A binder for this MORN repeat-containing protein has to cover a chemically mixed surface. Aromatic side chains lie exposed across a β-sheet and a neighboring helix, with acidic and basic residues scattered among them. Burying the rings therefore means approaching charged groups that are costly to strip of water.

Target sequence: MLQELLAKWRSRNDGPYEDYHDNGELWMKGSYSDGKEDGPFESFFKNGQPEWVCSFAKGELNGPFESYHEDGQLESKGSYSHGKKCGEWTEGTETVRYPSCPPARD

Starting minibinder, 70 residues: RRLSRKELLEKVKERVKKRPDLQEYVDEYLSEKEFEEFVDVMRDENPDGNDIDAVLVKLGLFLRFVKNAQ

Computed backbone of the complex, before any changes:
């Protein structure tokens, strides 16, 4: 049942993490702390191009974010704070403004 | 405005279609019902229910977990 998989997903072993596509190329790398995503994460397409680059804090997106199309062109770029987009974002060909990023107080 | 469950699902489906590797993994590891439930859970857990980028990142992380759990 999906709920059981979600619970197991949320209780994974801590430490560095890497995984690979079916063709053996790097798919993703990052780290877990206290069972949650923590620190930089990077993902890659099967062709080796970056898919997205982001950071997590205590399982929430926090910090710079970039995502790319398979041909290497930027898809989205901006910042997160406590899981929410903040500040100025590039989304496709548009600039989108979200509420200003909060000061670092946590 | 926060997207409805249906609106978010449709937008997530559109973005997944544009990523053939991701679509292939979704099709291989999740039933349609499980995929919809995952998106619902992400909507409930996301501070911003409109954030497709966040859902796609979490989907990728979850699919990698499901792959390794088999």
């Amino acid at each position: 049942m999906l709920q059981e998989l979600l619970a197991k997903w949320r209780s994974r072993n801590d430490g560095p993490y890497e995984d690979y596509h079916d063709n053996g190329e790097l798919w993703m790398k990052g780290s877990y702390s206290d069972g949650k995503e923590d620190g930089p994460f990077e993902s890659f397409f099967k062709n080796g191009q970056p898919e997205w680059v982001c950071s997590f804090a205590k399982g929430e997106l926090n910090g710079p974010f970039e995502s790319y199309h398979e041909d290497g062109q930027l898809e989205s770029k901006g910042s997160y704070s406590h899981g929410k987009k903040c500040g100025e974002w590039t989304e496709g060909t548009e600039t989108v403004r979200y509420p200003s990023c909060p000061p670092a107080r946590d | 405005r926060r997207l409805s469950r249906k609106e978010l699902l449709e937008k997530v489906k559109e973005r997944v279609k544009k990523r053939p590797d991701l679509q292939e993994y979704v099709d291989e590891y999740l039933s349609e019902k499980e995929f919809e439930e995952f998106v619902d859970v992400m909507r409930d857990e996301n501070p911003d229910g409109n954030d497709i980028d966040a859902v796609l990142v979490k989907l990728g992380l979850f699919l990698r977990f499901v792959k390794n759990a088999q």

All structures and binding effects described here are computed, and only experiments could confirm them.

## Variant 1: A54S

A54S is predicted to be neutral. In binder helix 4, Ala54 only grazes target Leu61 and Tyr80. Serine rests against Tyr80 and gains a backbone hydrogen bond to it, without evident benefit. The starting sequence remains the working design.

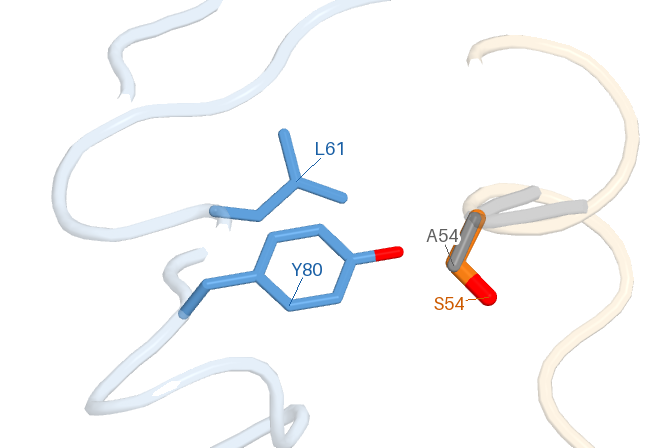
A54S near target Leu61 and Tyr80, with the old side chain in gray, the new one in orange and target residues in blue. The close-ups each come from a single predicted structure, whose polar contacts are dashed; a bond that most other predictions lack is treated as absent in the text.

## Variant 2: K67R

K67R is expected to leave affinity unchanged. Lys67, in helix 4, already pairs with target Asp19 and lies against Trp27. Arginine also reaches target Asp22 and the Tyr20 backbone, but these polar contacts may only repay the cost of displacing water. Lysine stays.

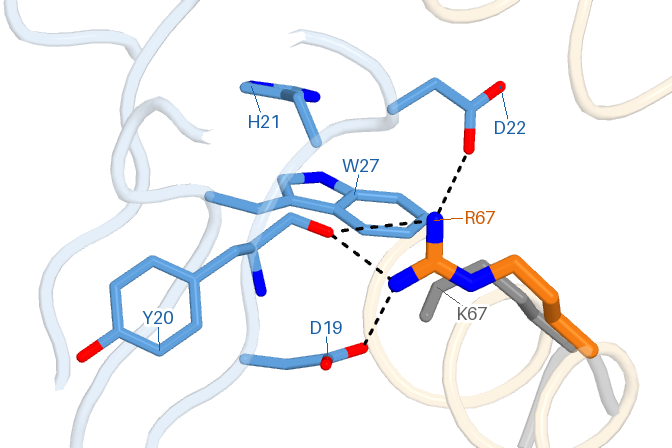
K67R with target Asp19, Tyr20, Asp22 and Trp27.

## Variant 3: E24A

The prediction for E24A is neutral. Alanine removes a salt bridge from binder helix 2 to target Lys46, which suggests that this ion pair contributes little. The change is not kept.

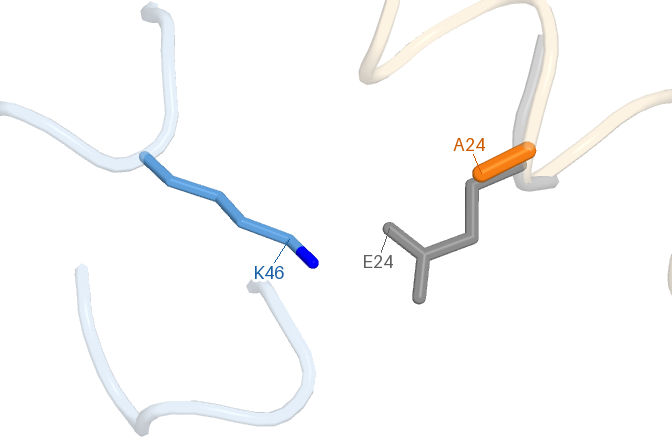
E24A beside target Lys46.

## Variant 4: R19K

R19K is expected to enhance affinity. Arg19, in a binder loop, bridges target Glu51 and Glu75. Lysine keeps the Glu75 pairing and lies against target Phe45, while binder Arg15 and Asp21 gain packing on Glu75 and Phe45, respectively. The slimmer cation may fit better between acid and ring. Lys19 enters the working design.

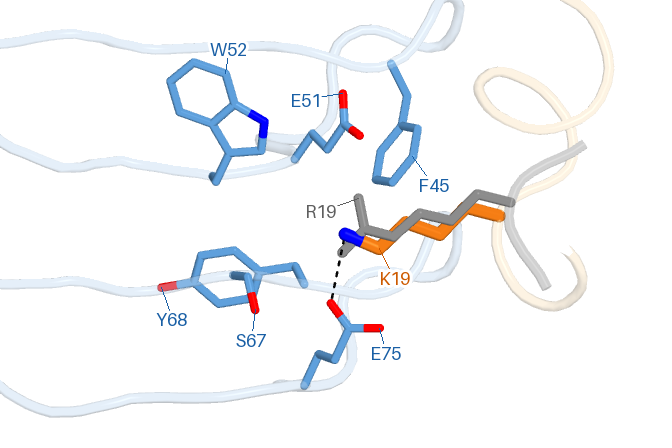
R19K among target Phe45, Glu51, Trp52 and Glu75.

## Variant 5: N68K

No change in affinity is expected from N68K. Near the end of helix 4, a hydrogen bond to target Asp19 becomes a salt bridge with added packing. Either polar partner seems adequate in this setting, and Asn68 is retained.

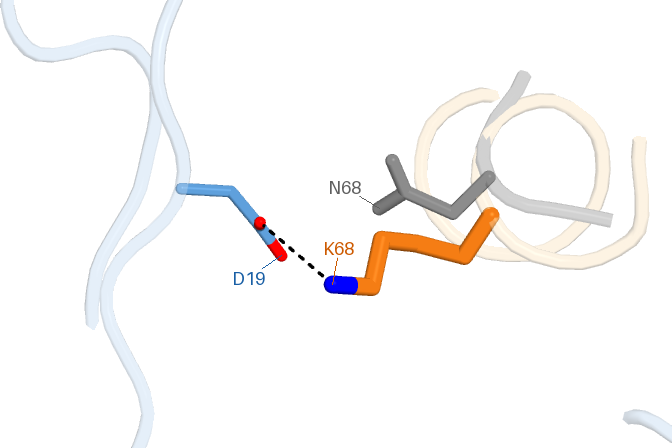
N68K facing target Asp19.

## Variant 6: F62M

F62M is predicted to be neutral. From binder helix 4, Phe62 touches Leu2, Leu5, Leu6 and Trp9 of the target helix. Methionine keeps only Trp9, so a smaller hydrophobic contact appears sufficient. The working design keeps phenylalanine.

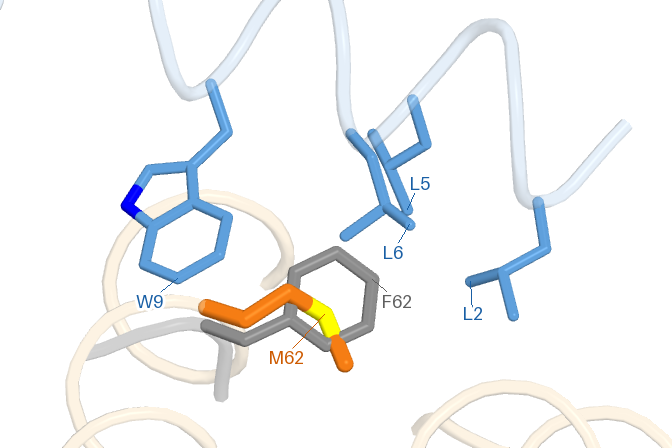
F62M against target Leu2, Leu5, Leu6 and Trp9.

## Variant 7: L61G

For L61G, the expected affinity is about the same. Binder Leu61 sits among target Trp9, Met28, Glu37, Phe41 and Phe56, and glycine gives up nearly all of this. Binder Lys19 and Leu56 gain contact with target Trp52, but the contacts do not really explain why so large a deletion is tolerated. Leucine stays.

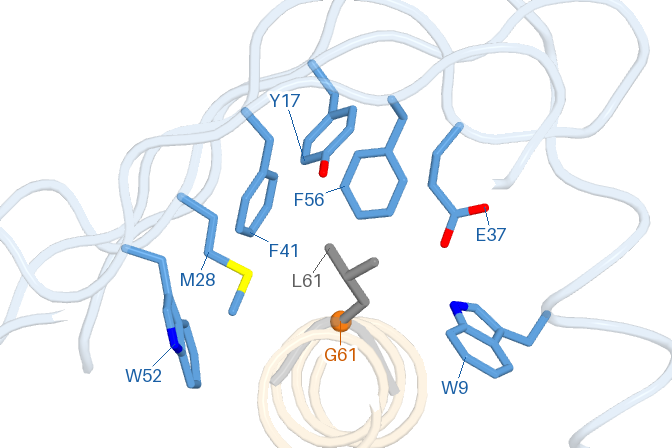
L61G with target Trp9, Met28, Glu37, Phe41 and Phe56.

## Variant 8: G60A

G60A is predicted to be beneficial. Gly60, in helix 4, scarcely reaches target Trp27 and Met28, whereas the alanine methyl meets target Trp52. Binder Lys19 and Leu56 also close onto that ring. Alanine probably fills a small gap, and it may steady the helix as well. The change is carried forward.

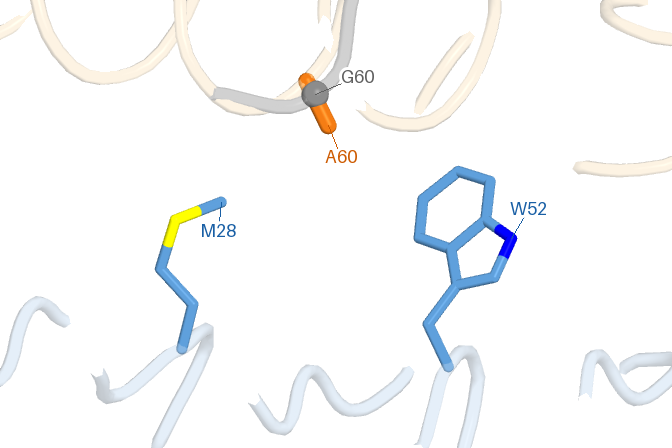
G60A near target Met28 and Trp52.

## Variant 9: E28K/V41I/F65D/N68K

Together, E28K/V41I/F65D/N68K are expected to enhance affinity. In helix 2, Lys28 replaces a like-charge approach to target Asp22 with a salt bridge. In helix 3, Ile41 touches target Leu6, as valine does. Binder Asp65 loses the phenylalanine's contacts with target Leu5 and Lys8, keeps Trp9 and pairs with Arg12, while binder Lys68 pairs with target Asp19.

Better charge matching is a plausible cause, but no single change can be credited, and N68K alone is predicted to be neutral in an earlier background. All four join the working design.

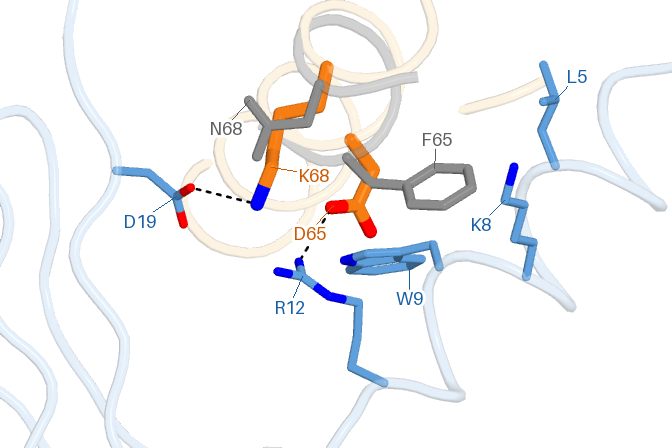
F65D/N68K with target Leu5, Lys8, Trp9, Arg12 and Asp19.

## Variant 10: K19N

K19N is expected to reduce affinity. Binder Lys19 now lies across target Phe45 and Trp52, hydrogen-bonds to Ser67 and the Tyr68 backbone, and pairs with Glu75. Asparagine keeps only Phe45 and adds a hydrogen bond to target Glu51. It apparently lacks the reach and charge for this site, so lysine remains.

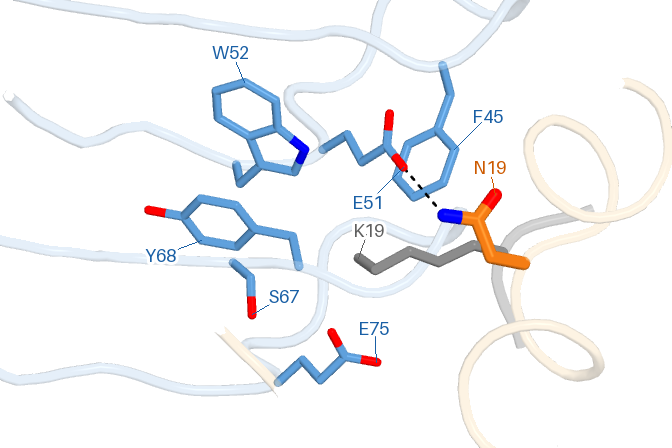
K19N among target Phe45, Glu51, Trp52, Ser67, Tyr68 and Glu75.

## Variant 11: K19I/K58Y/L61Y/F62D

The combination K19I/K58Y/L61Y/F62D is predicted to be deleterious. Binder Ile19 retains the aromatic packing but none of lysine's polar bonds. Tyr58 trades target Trp9 for Phe56 and the Gly59 backbone, and Tyr61 leaves Trp9 while bonding to target Tyr17. Asp62 holds only Leu6 of the target helix. The lost bonds at position 19 and a carboxylate beside nonpolar residues are both plausible costs, though their effects cannot be separated. The set is dropped.

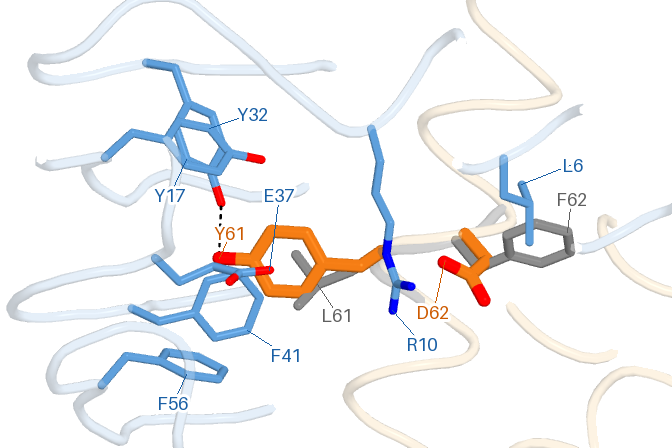
L61Y/F62D with target Leu6, Tyr17, Glu37, Phe41 and Phe56.

## Variant 12: R15K/I41V/D65F/K68N

Reduced affinity is expected for R15K/I41V/D65F/K68N. In helix 1, Lys15 keeps the salt bridge to target Glu75 but loses arginine's packing there. The other changes restore starting residues: Val41 still touches target Leu6, while binder Phe65 and Asn68 give up the salt bridges to target Arg12 and Asp19. Broader packing by the phenylalanine seems unable to offset the combined losses. None is kept.

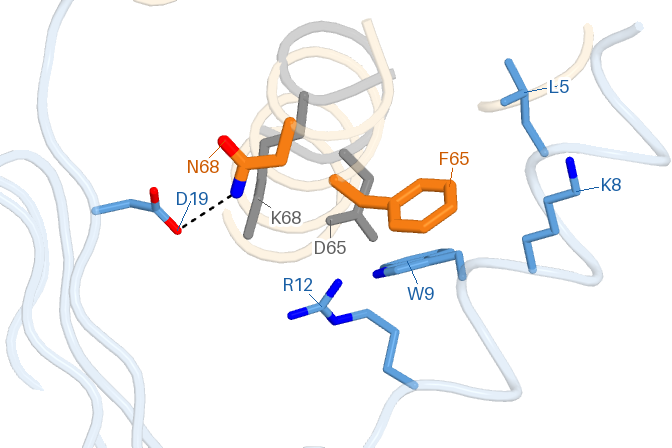
D65F/K68N near target Leu5, Lys8, Trp9, Arg12 and Asp19.

## Variant 13: E37V/V57T/A60G/D65N

E37V/V57T/A60G/D65N is predicted to be deleterious. Binder Val37 maintains contact with target Leu2. The more polar Thr57 keeps target Trp52 but loses target Phe56 and Phe65, and Gly60 no longer reaches Trp52. Asn65 reduces the salt bridge with target Arg12 to a hydrogen bond. Thinner coverage of the rings would fit the G60A result, although the cause is not isolated. The working design is unchanged.

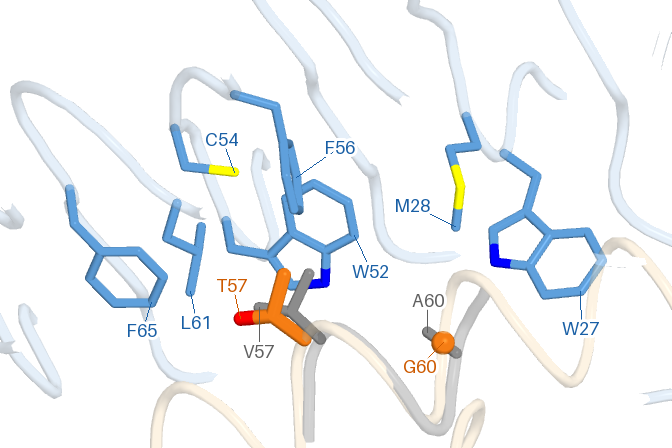
V57T/A60G over target Trp27, Met28, Trp52, Phe56 and Phe65.

## Variant 14: Y25F

Y25F is expected to reduce affinity. In helix 2, Tyr25 hydrogen-bonds to target His21 and the Asp22 backbone. Phenylalanine still lies on target Trp27 but makes neither bond, and binder Lys67 also loses its pairing with Asp22. The hydroxyl appears to anchor this edge of the interface, and tyrosine stays.

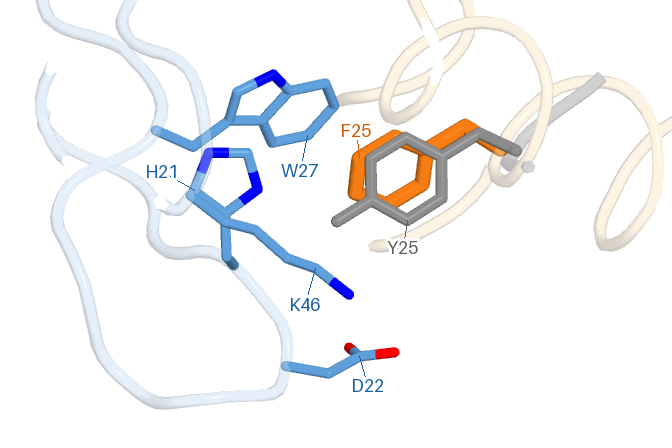
Y25F beside target His21, Asp22 and Trp27.

## Variant 15: E45N

A beneficial effect is predicted for E45N. Glu45, in helix 3, forms a salt bridge with target Arg10, whereas asparagine has no lasting contact with the target. The contacts do not explain the gain. Asn45 is adopted into the working design.

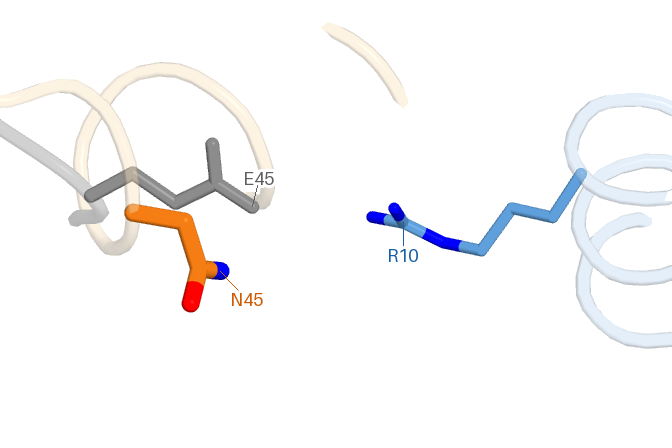
E45N near target Arg10.

## Variant 16: A60Q

A60Q is predicted to be deleterious. Glutamine keeps target Trp52, adds Trp27 and Met28, and hydrogen-bonds to Glu51. However, binder Lys19 loses its bond to target Ser67, and binder Pro47 leaves target Glu60 and Gly83. A long polar side chain may overfill a space suited to a methyl group and shift the binder. Alanine is retained.

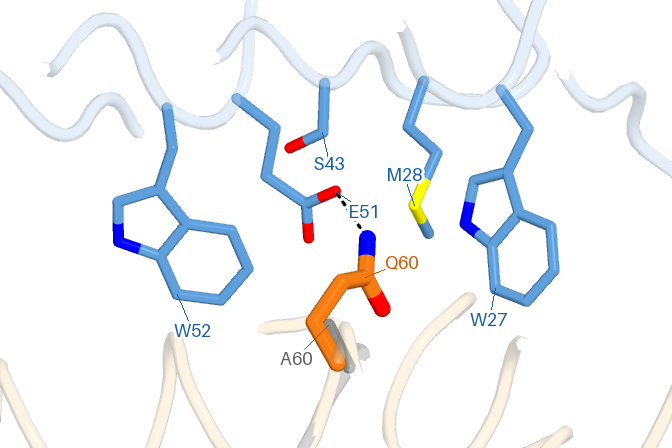
A60Q among target Trp27, Met28, Glu51 and Trp52.

## Variant 17: K68L

With K68L, affinity is expected to fall. Leucine gives up the salt bridge to target Asp19 and only brushes that residue and Arg12. Since asparagine and lysine fare alike in variant 5, the likely requirement is a polar partner for Asp19, charged or not. Lys68 stays.

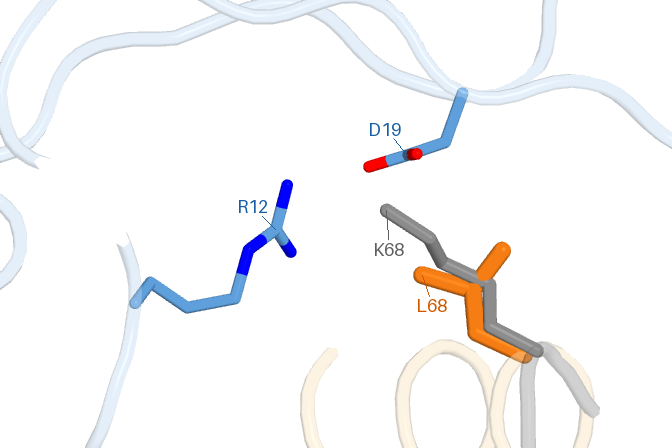
K68L with target Arg12 and Asp19.

## Variant 18: R64Q

R64Q is predicted to be strongly deleterious. From helix 4, Arg64 lies against target Tyr17, Trp27 and Met28, bridges Asp19 and Glu37, and hydrogen-bonds to Tyr32. Glutamine retains some packing but none of these polar bonds. A flat, positive guanidinium group seems especially well suited to this cluster of rings and acids. The change is not kept.

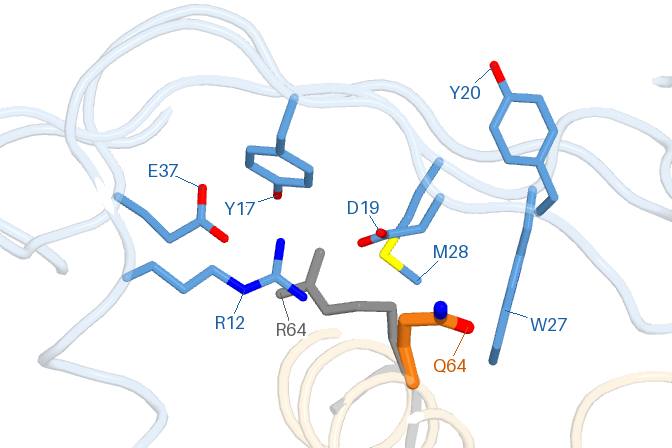
R64Q among target Tyr17, Asp19, Trp27, Met28 and Glu37.

## The resulting design

The best design is variant 15, which carries R19K/E28K/V41I/E45N/G60A/F65D/N68K relative to the start. Its interface is modelled with confidence, and these changes together are expected to enhance affinity greatly.

Final sequence: RRLSRKELLEKVKERVKKKPDLQEYVDKYLSEKEFEEFVDIMRDNNPDGNDIDAVLVKLALFLRDVKKAQ

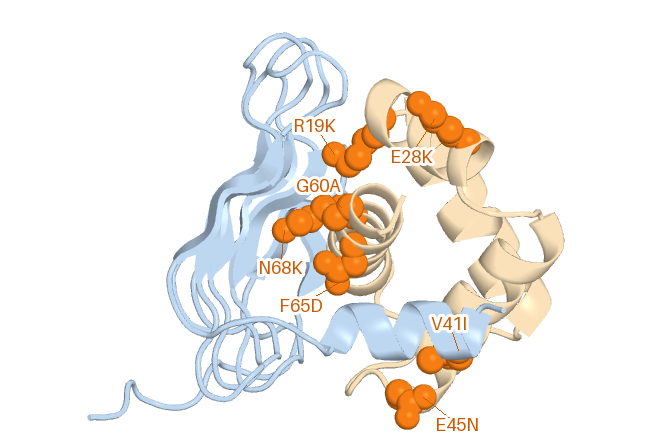
The final complex, with the target in pale blue, the binder in pale orange and side chains that differ from the start as orange spheres.

## What the target wants

The predictions favor side chains that lie on the target's rings while also bonding to nearby polar groups. The clearest case is binder Arg64, between target Asp19 and Glu37. Binder position 19 does best with lysine, which combines packing on target Phe45 with pairing to Glu75, and position 25 prefers tyrosine with its hydroxyl. Over target Trp52, binder position 60 favors alanine above both glycine and glutamine.

Around the edge, the predictions support a polar residue at binder position 68 and, for unclear reasons, asparagine over glutamate at 45. Binder Arg15, Lys28, Val57 and Asp65 look well matched to their surroundings, though the evidence comes only from combined changes. Positions 24, 54, 61, 62 and 67 each tolerate the single change tried, despite contacts gained or lost.

For predicted affinity, the changes to avoid are short neutral replacements for binder Arg64 or Lys19, loss of the Tyr25 hydroxyl, glycine or a long polar side chain at 60, and a hydrophobic residue at 68 facing target Asp19.